The target is a bacterial propanoyl-CoA C-acyltransferase.

Target sequence: MTFQDINDRIATMAAQKGGLGVSFKFAFPEGIIVVKNDGTVTNENEEADCTISATVENFSKVMSGDLNPMMAVMTGKIKISGDMSVAMKLQNLL

Starting nanobody, numbered sequentially along the chain: DVQLVESGGGLVQPGGSLRLSCAASGFTLRNAISGWFRQAPGKEREFIGAIWAASGTTFYAVSVKGRFTISRDNSKNTLYLQMNSLRPEDTAVYYCAALVGDRSLGGAGVYYWGQGTLVTVSS

Computed backbone of the complex, before any changes:
């Protein structure tokens, strides 16, 4: 998947959910995706409750199910900053 | 200060069972992502499985799925690894690990490791 493919898929899922009451920032070398509390999405670098950092390749594997999110986090393929309990809602979004 | 202390390792026969404990201090396991790794002599450290923060959702590596169970007792702030149907290949030093965030600033998660406990599976 490309950065734009990831952005489009996240925006679609966020719109379907109507937000989670928390904000996420997805940081890639290629760009930033921020999902706000209400489910709206921006590519501006805004503050978020939880930041997820990864390569597009590793995040794509998580989205496809080829890499389990917990395995990715515990092995360092995905880095999390912020409230770890908030990061858990990512599993529900994806 | 964050500490993780493993205990419960020892010698066990093939097919046996053993329960490891990891006592955590300086943070609350319910607010962290925590799990187990192991390292056999001369091998790279292997991820075994983890339990996610408040939800308690678990994931296991294929090599141990169906035989090992991760659980958590929040009242004791202790993580457990129940190992069943043990094999000689399970012989390793077992490490407890946790990814802990700095709640005050939304800071980057920090990995903490225990000192390890030796499990030997041999007849």
């Amino acid at each position: 998947m490309t950065f734009q493919d990831i952005n489009d898929r996240i925006a679609t899922m966020a719109a379907q959910k109507g937000g989670l009451g928390v904000s996420f920032k997805f940081a890639f070398p290629e760009g930033i995706i921020v999902v706000k509390n209400d489910g709206t999405v921006t590519n501006e670098n805004e503050e978020a409750d939880c930041t997820i950092s990864a390569t597009v390749e590793n995040f794509s594997k998580v989205m496809s199910g080829d890499l389990n999110p917990m395995m990715a986090v515990m092995t360092g393929k995905i880095k999390i900053s912020g409230d770890m309990s908030v990061a858990m809602k990512l599993q529900n979004l994806l | 200060d964050v500490q993780l202390v493993e205990s419960g390792g020892g010698l066990v026969q093939p097919g046996g069972s053993l329960r490891l404990s990891c006592a955590a201090s300086g943070f609350t396991l319910r607010n962290a992502i925590s799990g187990w790794f192991r390292q056999a002599p001369g091998k790279e450290r292997e991820f075994i499985g983890a339990i996610w923060a408040a939800s308690g959702t678990t994931f296991y590596a294929v090599s141990v799925k169906g035989r090992f169970t991760i659980s958590r007792d929040n009242s004791k702030n202790t993580l457990y690894l129940q190992m069943n149907s043990l094999r000689p290949e399970d012989t390793a030093v077992y490490y407890c690990a946790a990814l802990v965030g700095d709640r005050s600033l939304g800071g980057a998660g920090v990995y903490y490791w225990g000192q390890g406990t030796l499990v030997t599976v041999s007849s």

All structures and binding outcomes here are computed, not measured.

Binder Thr58, in CDR2, only grazes target Met70. Is Thr58Ile likely to harm binding?

Prediction: No, likely neutral. Isoleucine makes no lasting contact with the target, which suggests that this position contributes little. The starting design remains the current lead.

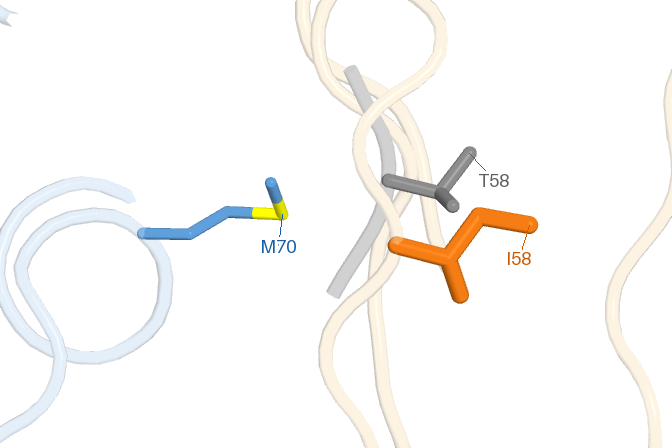
Thr58Ile and target Met70, with the old side chain gray, the new one orange and target residues blue. The close-ups each come from a single predicted structure, whose polar contacts are dashed; the text goes by what most predictions agree on, which may be fewer bonds.

Binder Phe59, in CDR2, rests against target Asn68, Met70 and Met71. How does Phe59Met affect recognition of the target?

Prediction: Recognition suffers. The variant cannot be placed reliably on the target, so its contacts are unknown. A flexible methionine may be a poor substitute for the flat ring, and Phe59 stays.

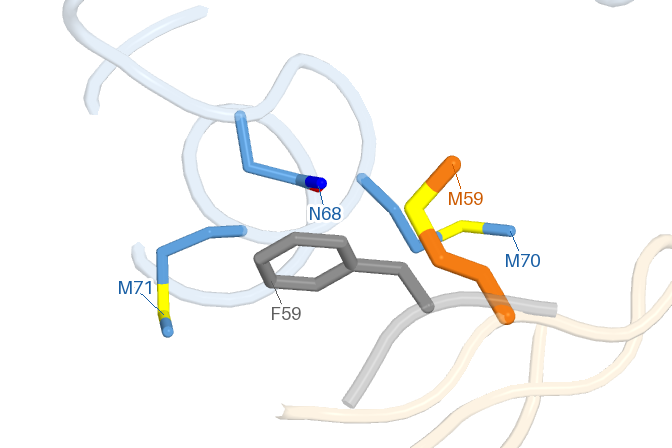
Phe59Met with target Asn68, Met70 and Met71.

Binder Gly101, in CDR3, just brushes target Met84. Does Gly101Thr make a better, worse or equivalent binder?

Prediction: A better binder. Threonine hydrogen-bonds to the backbone of target Gly82, probably giving CDR3 an extra anchor. This variant becomes the current lead.

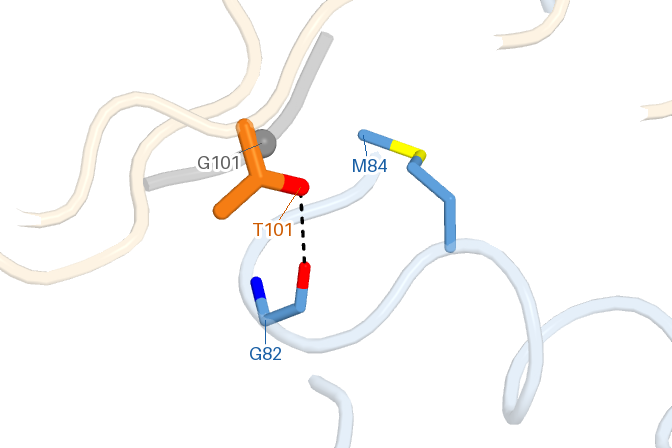
Gly101Thr with target Gly82 and Met84.

The backbone of binder Gly107, in CDR3, hydrogen-bonds to target Ser81 and Gly82. What happens to binding with Gly107Thr?

Prediction: Binding probably deteriorates. Threonine only skims those residues, and the hydrogen bonds disappear. Gains elsewhere, including a salt bridge from binder Arg103 to target Asp83, do not compensate. Glycine, which likely lets the backbones approach closely, is kept.

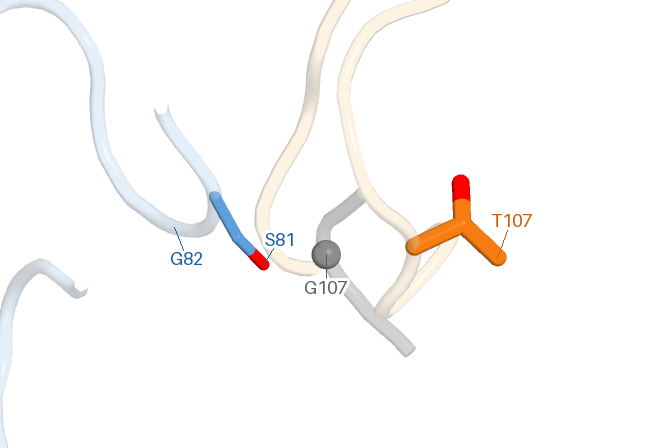
Gly107Thr with target Ser81 and Gly82.

Binder Ala50, in CDR2, lies against target Met70. Does Ala50Val weaken or strengthen the grip?

Prediction: Neither, the grip is essentially unchanged. Valine reaches target Met74 as well as Met70, and binder Trp52 gains target Val73, but binder Ile33 loses Met74. Packing seems merely redistributed, and the mutation is not carried forward.

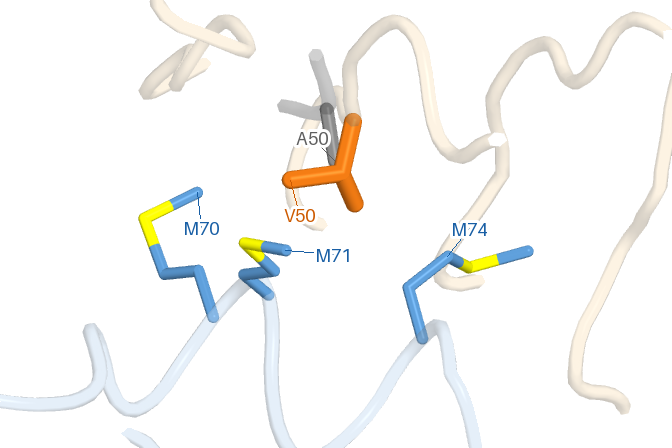
Ala50Val with target Met70, Met71 and Met74.

Binder Leu99, in CDR3, leans on target Met84. Is Leu99Tyr likely to harm binding?

Prediction: No, likely beneficial, and by a large margin. Tyrosine contacts target Val73, Ile80 and Met84 and hydrogen-bonds to the Ile80 backbone. Binder Ile33 also packs more widely, although binder Gly109 loses its bond to target Ile80, and binder Ala50 and Phe59 leave target Met70. A ring tipped with a hydroxyl plausibly suits this hydrophobic patch beside a strand. The mutation joins Gly101Thr in the current lead.

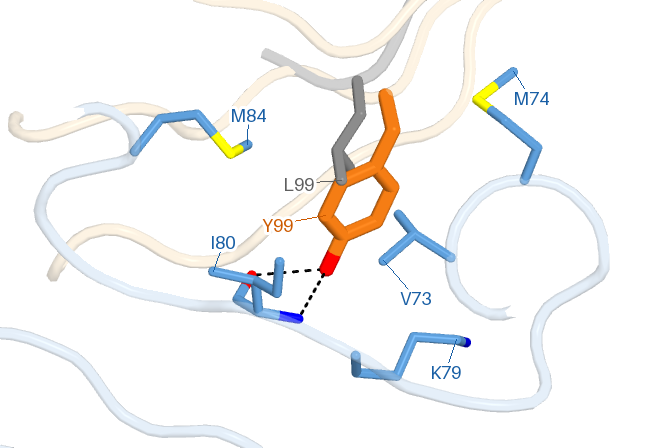
Leu99Tyr with target Val73, Met74, Lys79, Ile80 and Met84.

Binder Phe59 now rests on target Asn68 and Met71. What does Phe59Asn do to recognition?

Prediction: Recognition suffers greatly. Asparagine keeps target Asn68 but trades Met71 for Met70, while binder Ile33 and Trp52 lose some packing. A small polar amide probably covers this methionine surface poorly. The current lead stands.

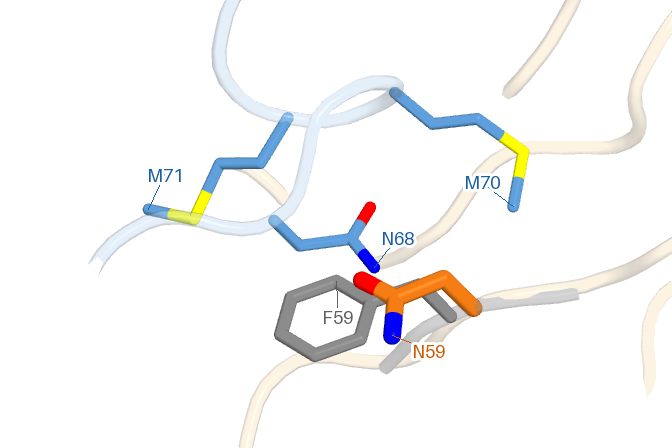
Phe59Asn with target Asn68, Met70 and Met71.

Binder Gly35, in CDR1, makes only glancing contact with target Met74. Is the Gly35Ile variant better, worse or equivalent?

Prediction: A far worse binder. No dependable bound arrangement emerges, so crowding by the branched side chain is only a possible explanation. Glycine stays.

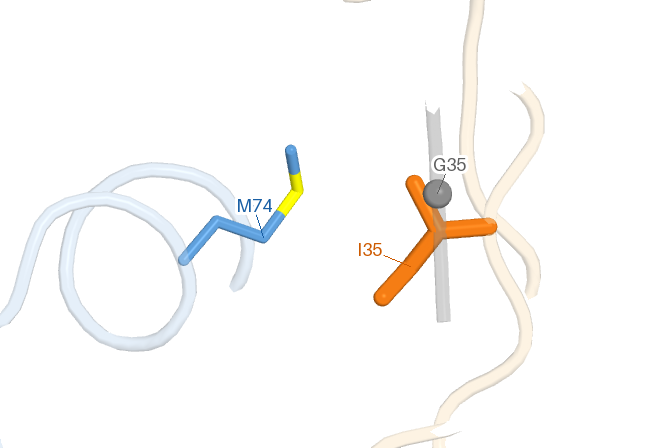
Gly35Ile with target Met74.

Binder Tyr111, in CDR3, hydrogen-bonds to the backbone of target Val73 and Gly76 and lies against Val73, Met74 and Lys79. What happens to binding with Tyr111His?

Prediction: Binding probably stays level. Histidine bonds to the backbone of target Val73 and Met74 and still presses on Met74. A smaller ring that can donate hydrogen bonds appears sufficient, but the current lead keeps tyrosine.

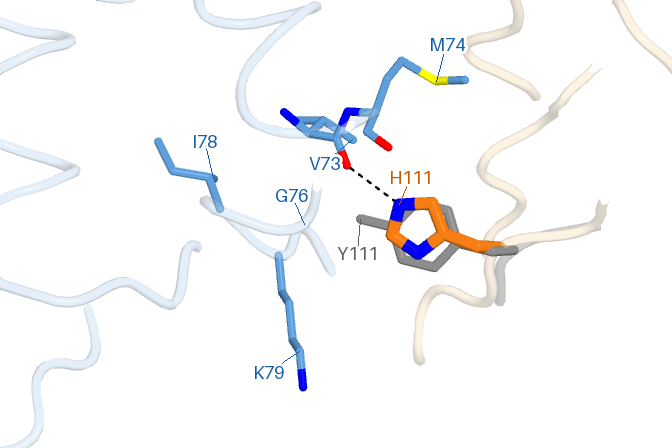
Tyr111His with target Val73, Met74, Gly76, Ile78 and Lys79.

Binder Gly35 sits just within reach of target Met74. Does Gly35Arg weaken or strengthen the grip?

Prediction: It weakens it severely and is set aside. As with isoleucine, the modelled complex is too uncertain to interpret. That both hydrophobic and charged replacements fare badly suggests a lack of room.

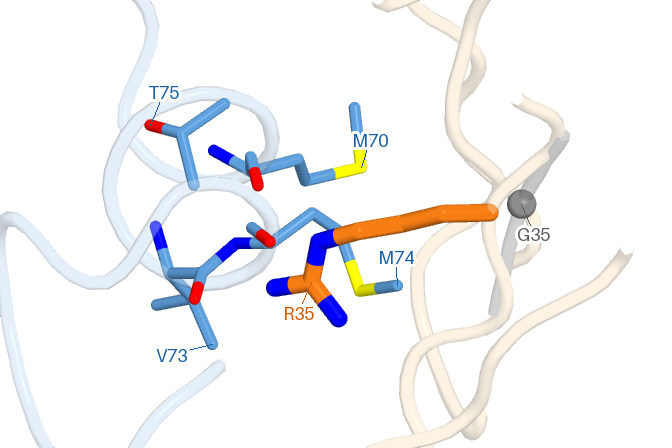
Gly35Arg laid onto the current lead's pose, with target Met70, Val73, Met74 and Thr75.

The ring of binder Phe59 contacts target Asn68 and Met71. Is Phe59Arg likely to harm binding?

Prediction: Yes, likely very harmful. Like asparagine, arginine touches target Asn68 and Met70 but gives up Met71, and binder Ile33 loses Met70. A charged group seems ill suited to this largely nonpolar spot. Phenylalanine is retained.

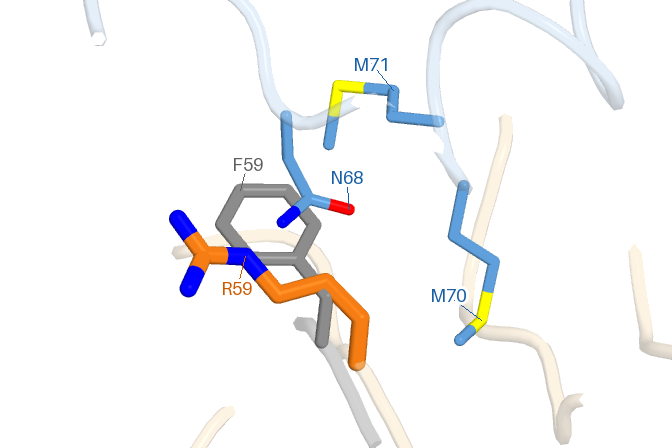
Phe59Arg with target Asn68, Met70 and Met71.

Binder Ser34, in CDR1, grazes target Met74, while binder Arg103 and Ser104, in CDR3, make no persistent target contact. How does Ser34Ala+Arg103Pro+Ser104Asp affect recognition?

Prediction: Recognition improves. The new residues touch the target no more than the old ones, but binder Thr101 now nestles against target Ile80, Ser81 and Gly82. The effect may be indirect, through the shape of CDR3, and no single mutation can be credited. All three enter the current lead.

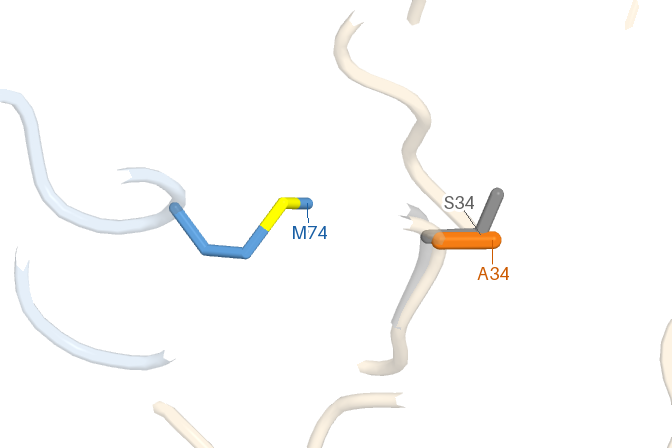
Ser34Ala with target Met74.

Binder Thr58 brushes target Met70, binder Thr101 contacts target Ile80, Ser81, Gly82 and Met84, and both Thr101 and binder Gly107 hydrogen-bond to the Gly82 backbone. Is Thr58Ile+Thr101Arg+Gly107Tyr better, worse or equivalent?

Prediction: A far worse binder. Ile58 stays peripheral and Tyr107 preserves the backbone bond, but Arg101 retains only target Met84. Losing the threonine anchor is a plausible cause, though the mutations are not separated here. None is kept.

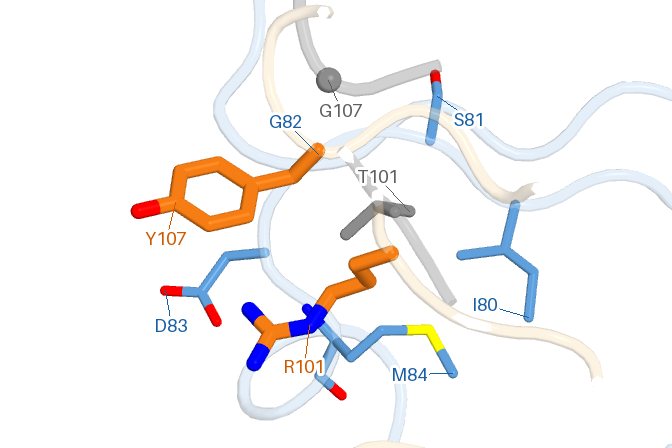
Thr101Arg+Gly107Tyr with target Ile80 through Met84.

Binder Ala98, in CDR3, scarcely reaches target Met74. What happens to binding with Ala98Met?

Prediction: Binding probably stays level. Methionine makes the same marginal contact, so its extra length apparently adds nothing to the interface. The current lead is unchanged.

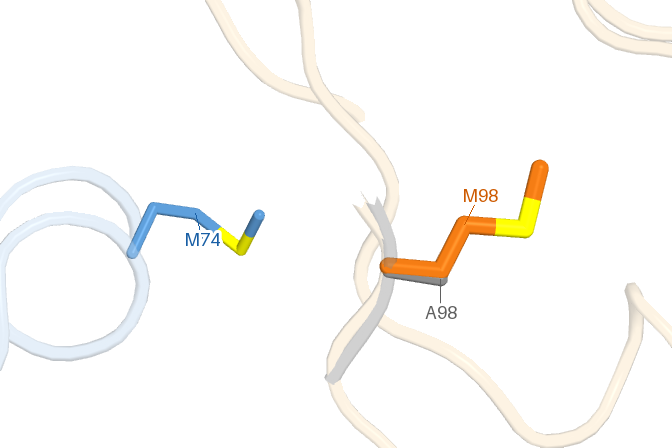
Ala98Met with target Met74.

Binder Ala32, in CDR1, lightly touches target Met84. Does Ala32Trp weaken or strengthen the grip?

Prediction: It weakens it. Tryptophan finds no stable partner on the target, and binder Thr101 loses its packing against target Ile80, Ser81 and Gly82. The bulky ring may disturb CDR3, and alanine stays.

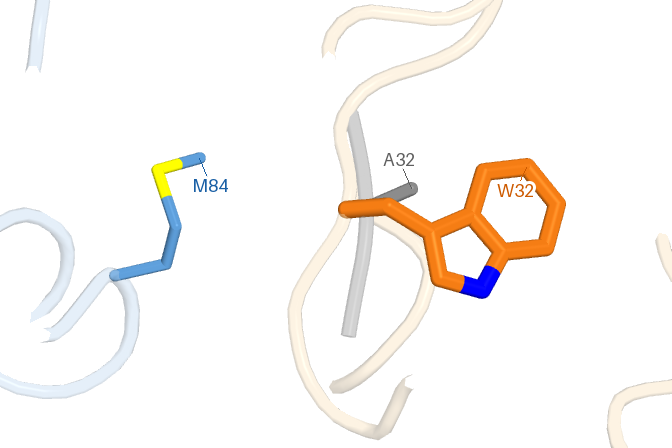
Ala32Trp with target Met84.

Binder Phe59 covers target Asn68 and Met71, while binder Thr101 lies along target Ile80 to Gly82 and Met84 and, like binder Gly107, bonds to the Gly82 backbone. Is Phe59Leu+Thr101Trp+Gly107Asn likely to harm binding?

Prediction: Yes, likely very harmful. Leu59 touches target Asn68, Met70 and Met71, and Asn107 keeps the backbone bond. Trp101 bonds to target Ile80 instead of Gly82, while binder Tyr99 and Ile33 lose some packing. Tryptophan may displace its neighbours, but the blame cannot be assigned to one mutation. The current lead holds.

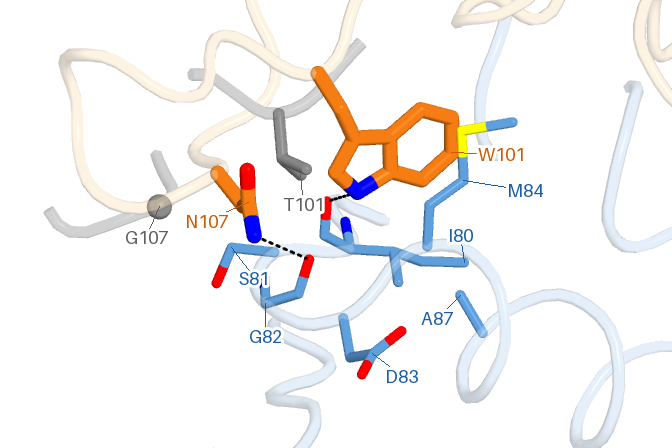
Thr101Trp+Gly107Asn with target Ile80 through Met84 and Ala87.

Binder Phe59 meets target Asn68 and Met71, while binder Tyr99 and Tyr111 combine ring packing with hydrogen bonds to the target backbone at Ile80 and Val73, respectively. What does Phe59Trp+Tyr99Phe+Tyr111Asp do to recognition?

Prediction: Recognition suffers. Trp59 and Phe99 keep their predecessors' packing partners, but Phe99 lacks the hydrogen-bonding hydroxyl and Asp111 has no lasting target contact. Binder Gly109 regains its backbone bond with target Ile80. The losses probably outweigh that gain, although their individual costs are unknown. The mutations are dropped.

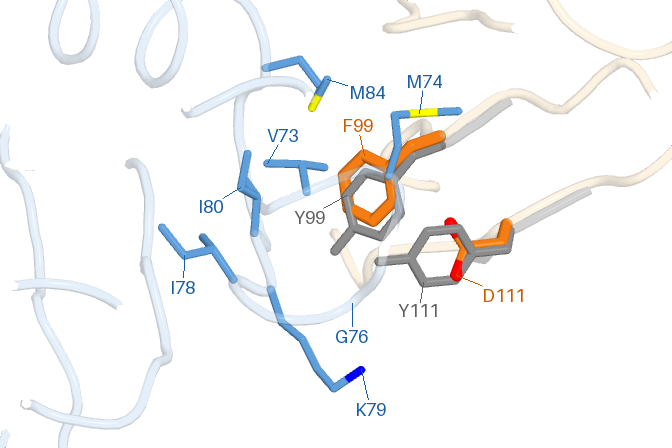
Tyr99Phe+Tyr111Asp with target residues including Val73, Met74, Lys79, Ile80 and Met84.

Which design ranks best overall? It carries Ser34Ala+Leu99Tyr+Gly101Thr+Arg103Pro+Ser104Asp, has a confidently modelled interface and is predicted to bind far better than the starting nanobody.

Final sequence: DVQLVESGGGLVQPGGSLRLSCAASGFTLRNAIAGWFRQAPGKEREFIGAIWAASGTTFYAVSVKGRFTISRDNSKNTLYLQMNSLRPEDTAVYYCAAYVTDPDLGGAGVYYWGQGTLVTVSS

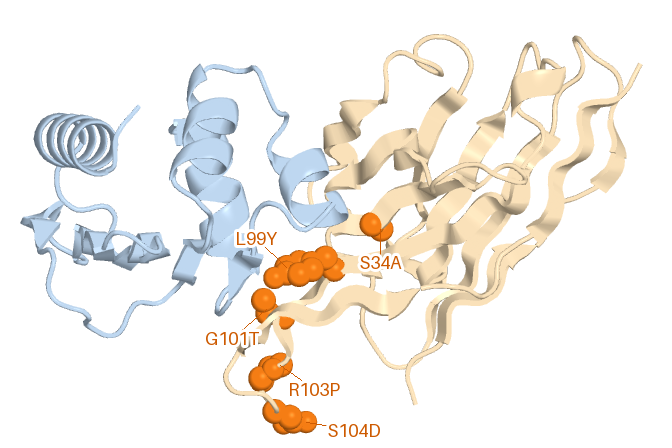
The whole final complex, with the target pale blue, the binder pale orange and side chains that differ from the start as orange spheres.

What does this target want from a binder?

The predictions favor hydrophobic and aromatic cover for the target's helical Met70, Met71, Met74, Met84 and Met88, supplied by binder Ile33, Phe37, Phe47, Trp52 and Phe59. At position 59, phenylalanine ranks above methionine and far above asparagine or arginine.

They also favor hydrogen bonds from CDR3 to the target backbone: tyrosine at 99 for target Ile80, compact threonine at 101 and glycine at 107 for target Gly82, and tyrosine or histidine at 111 for target Val73. Binder Ala34, Pro103 and Asp104 are favored as a group.

The models argue against large side chains at binder position 35, tryptophan at 32 and the combinations that put bulky residues at 101 and 107. Simply adding hydrophobic bulk at 50, 58 or 98 brings no predicted gain.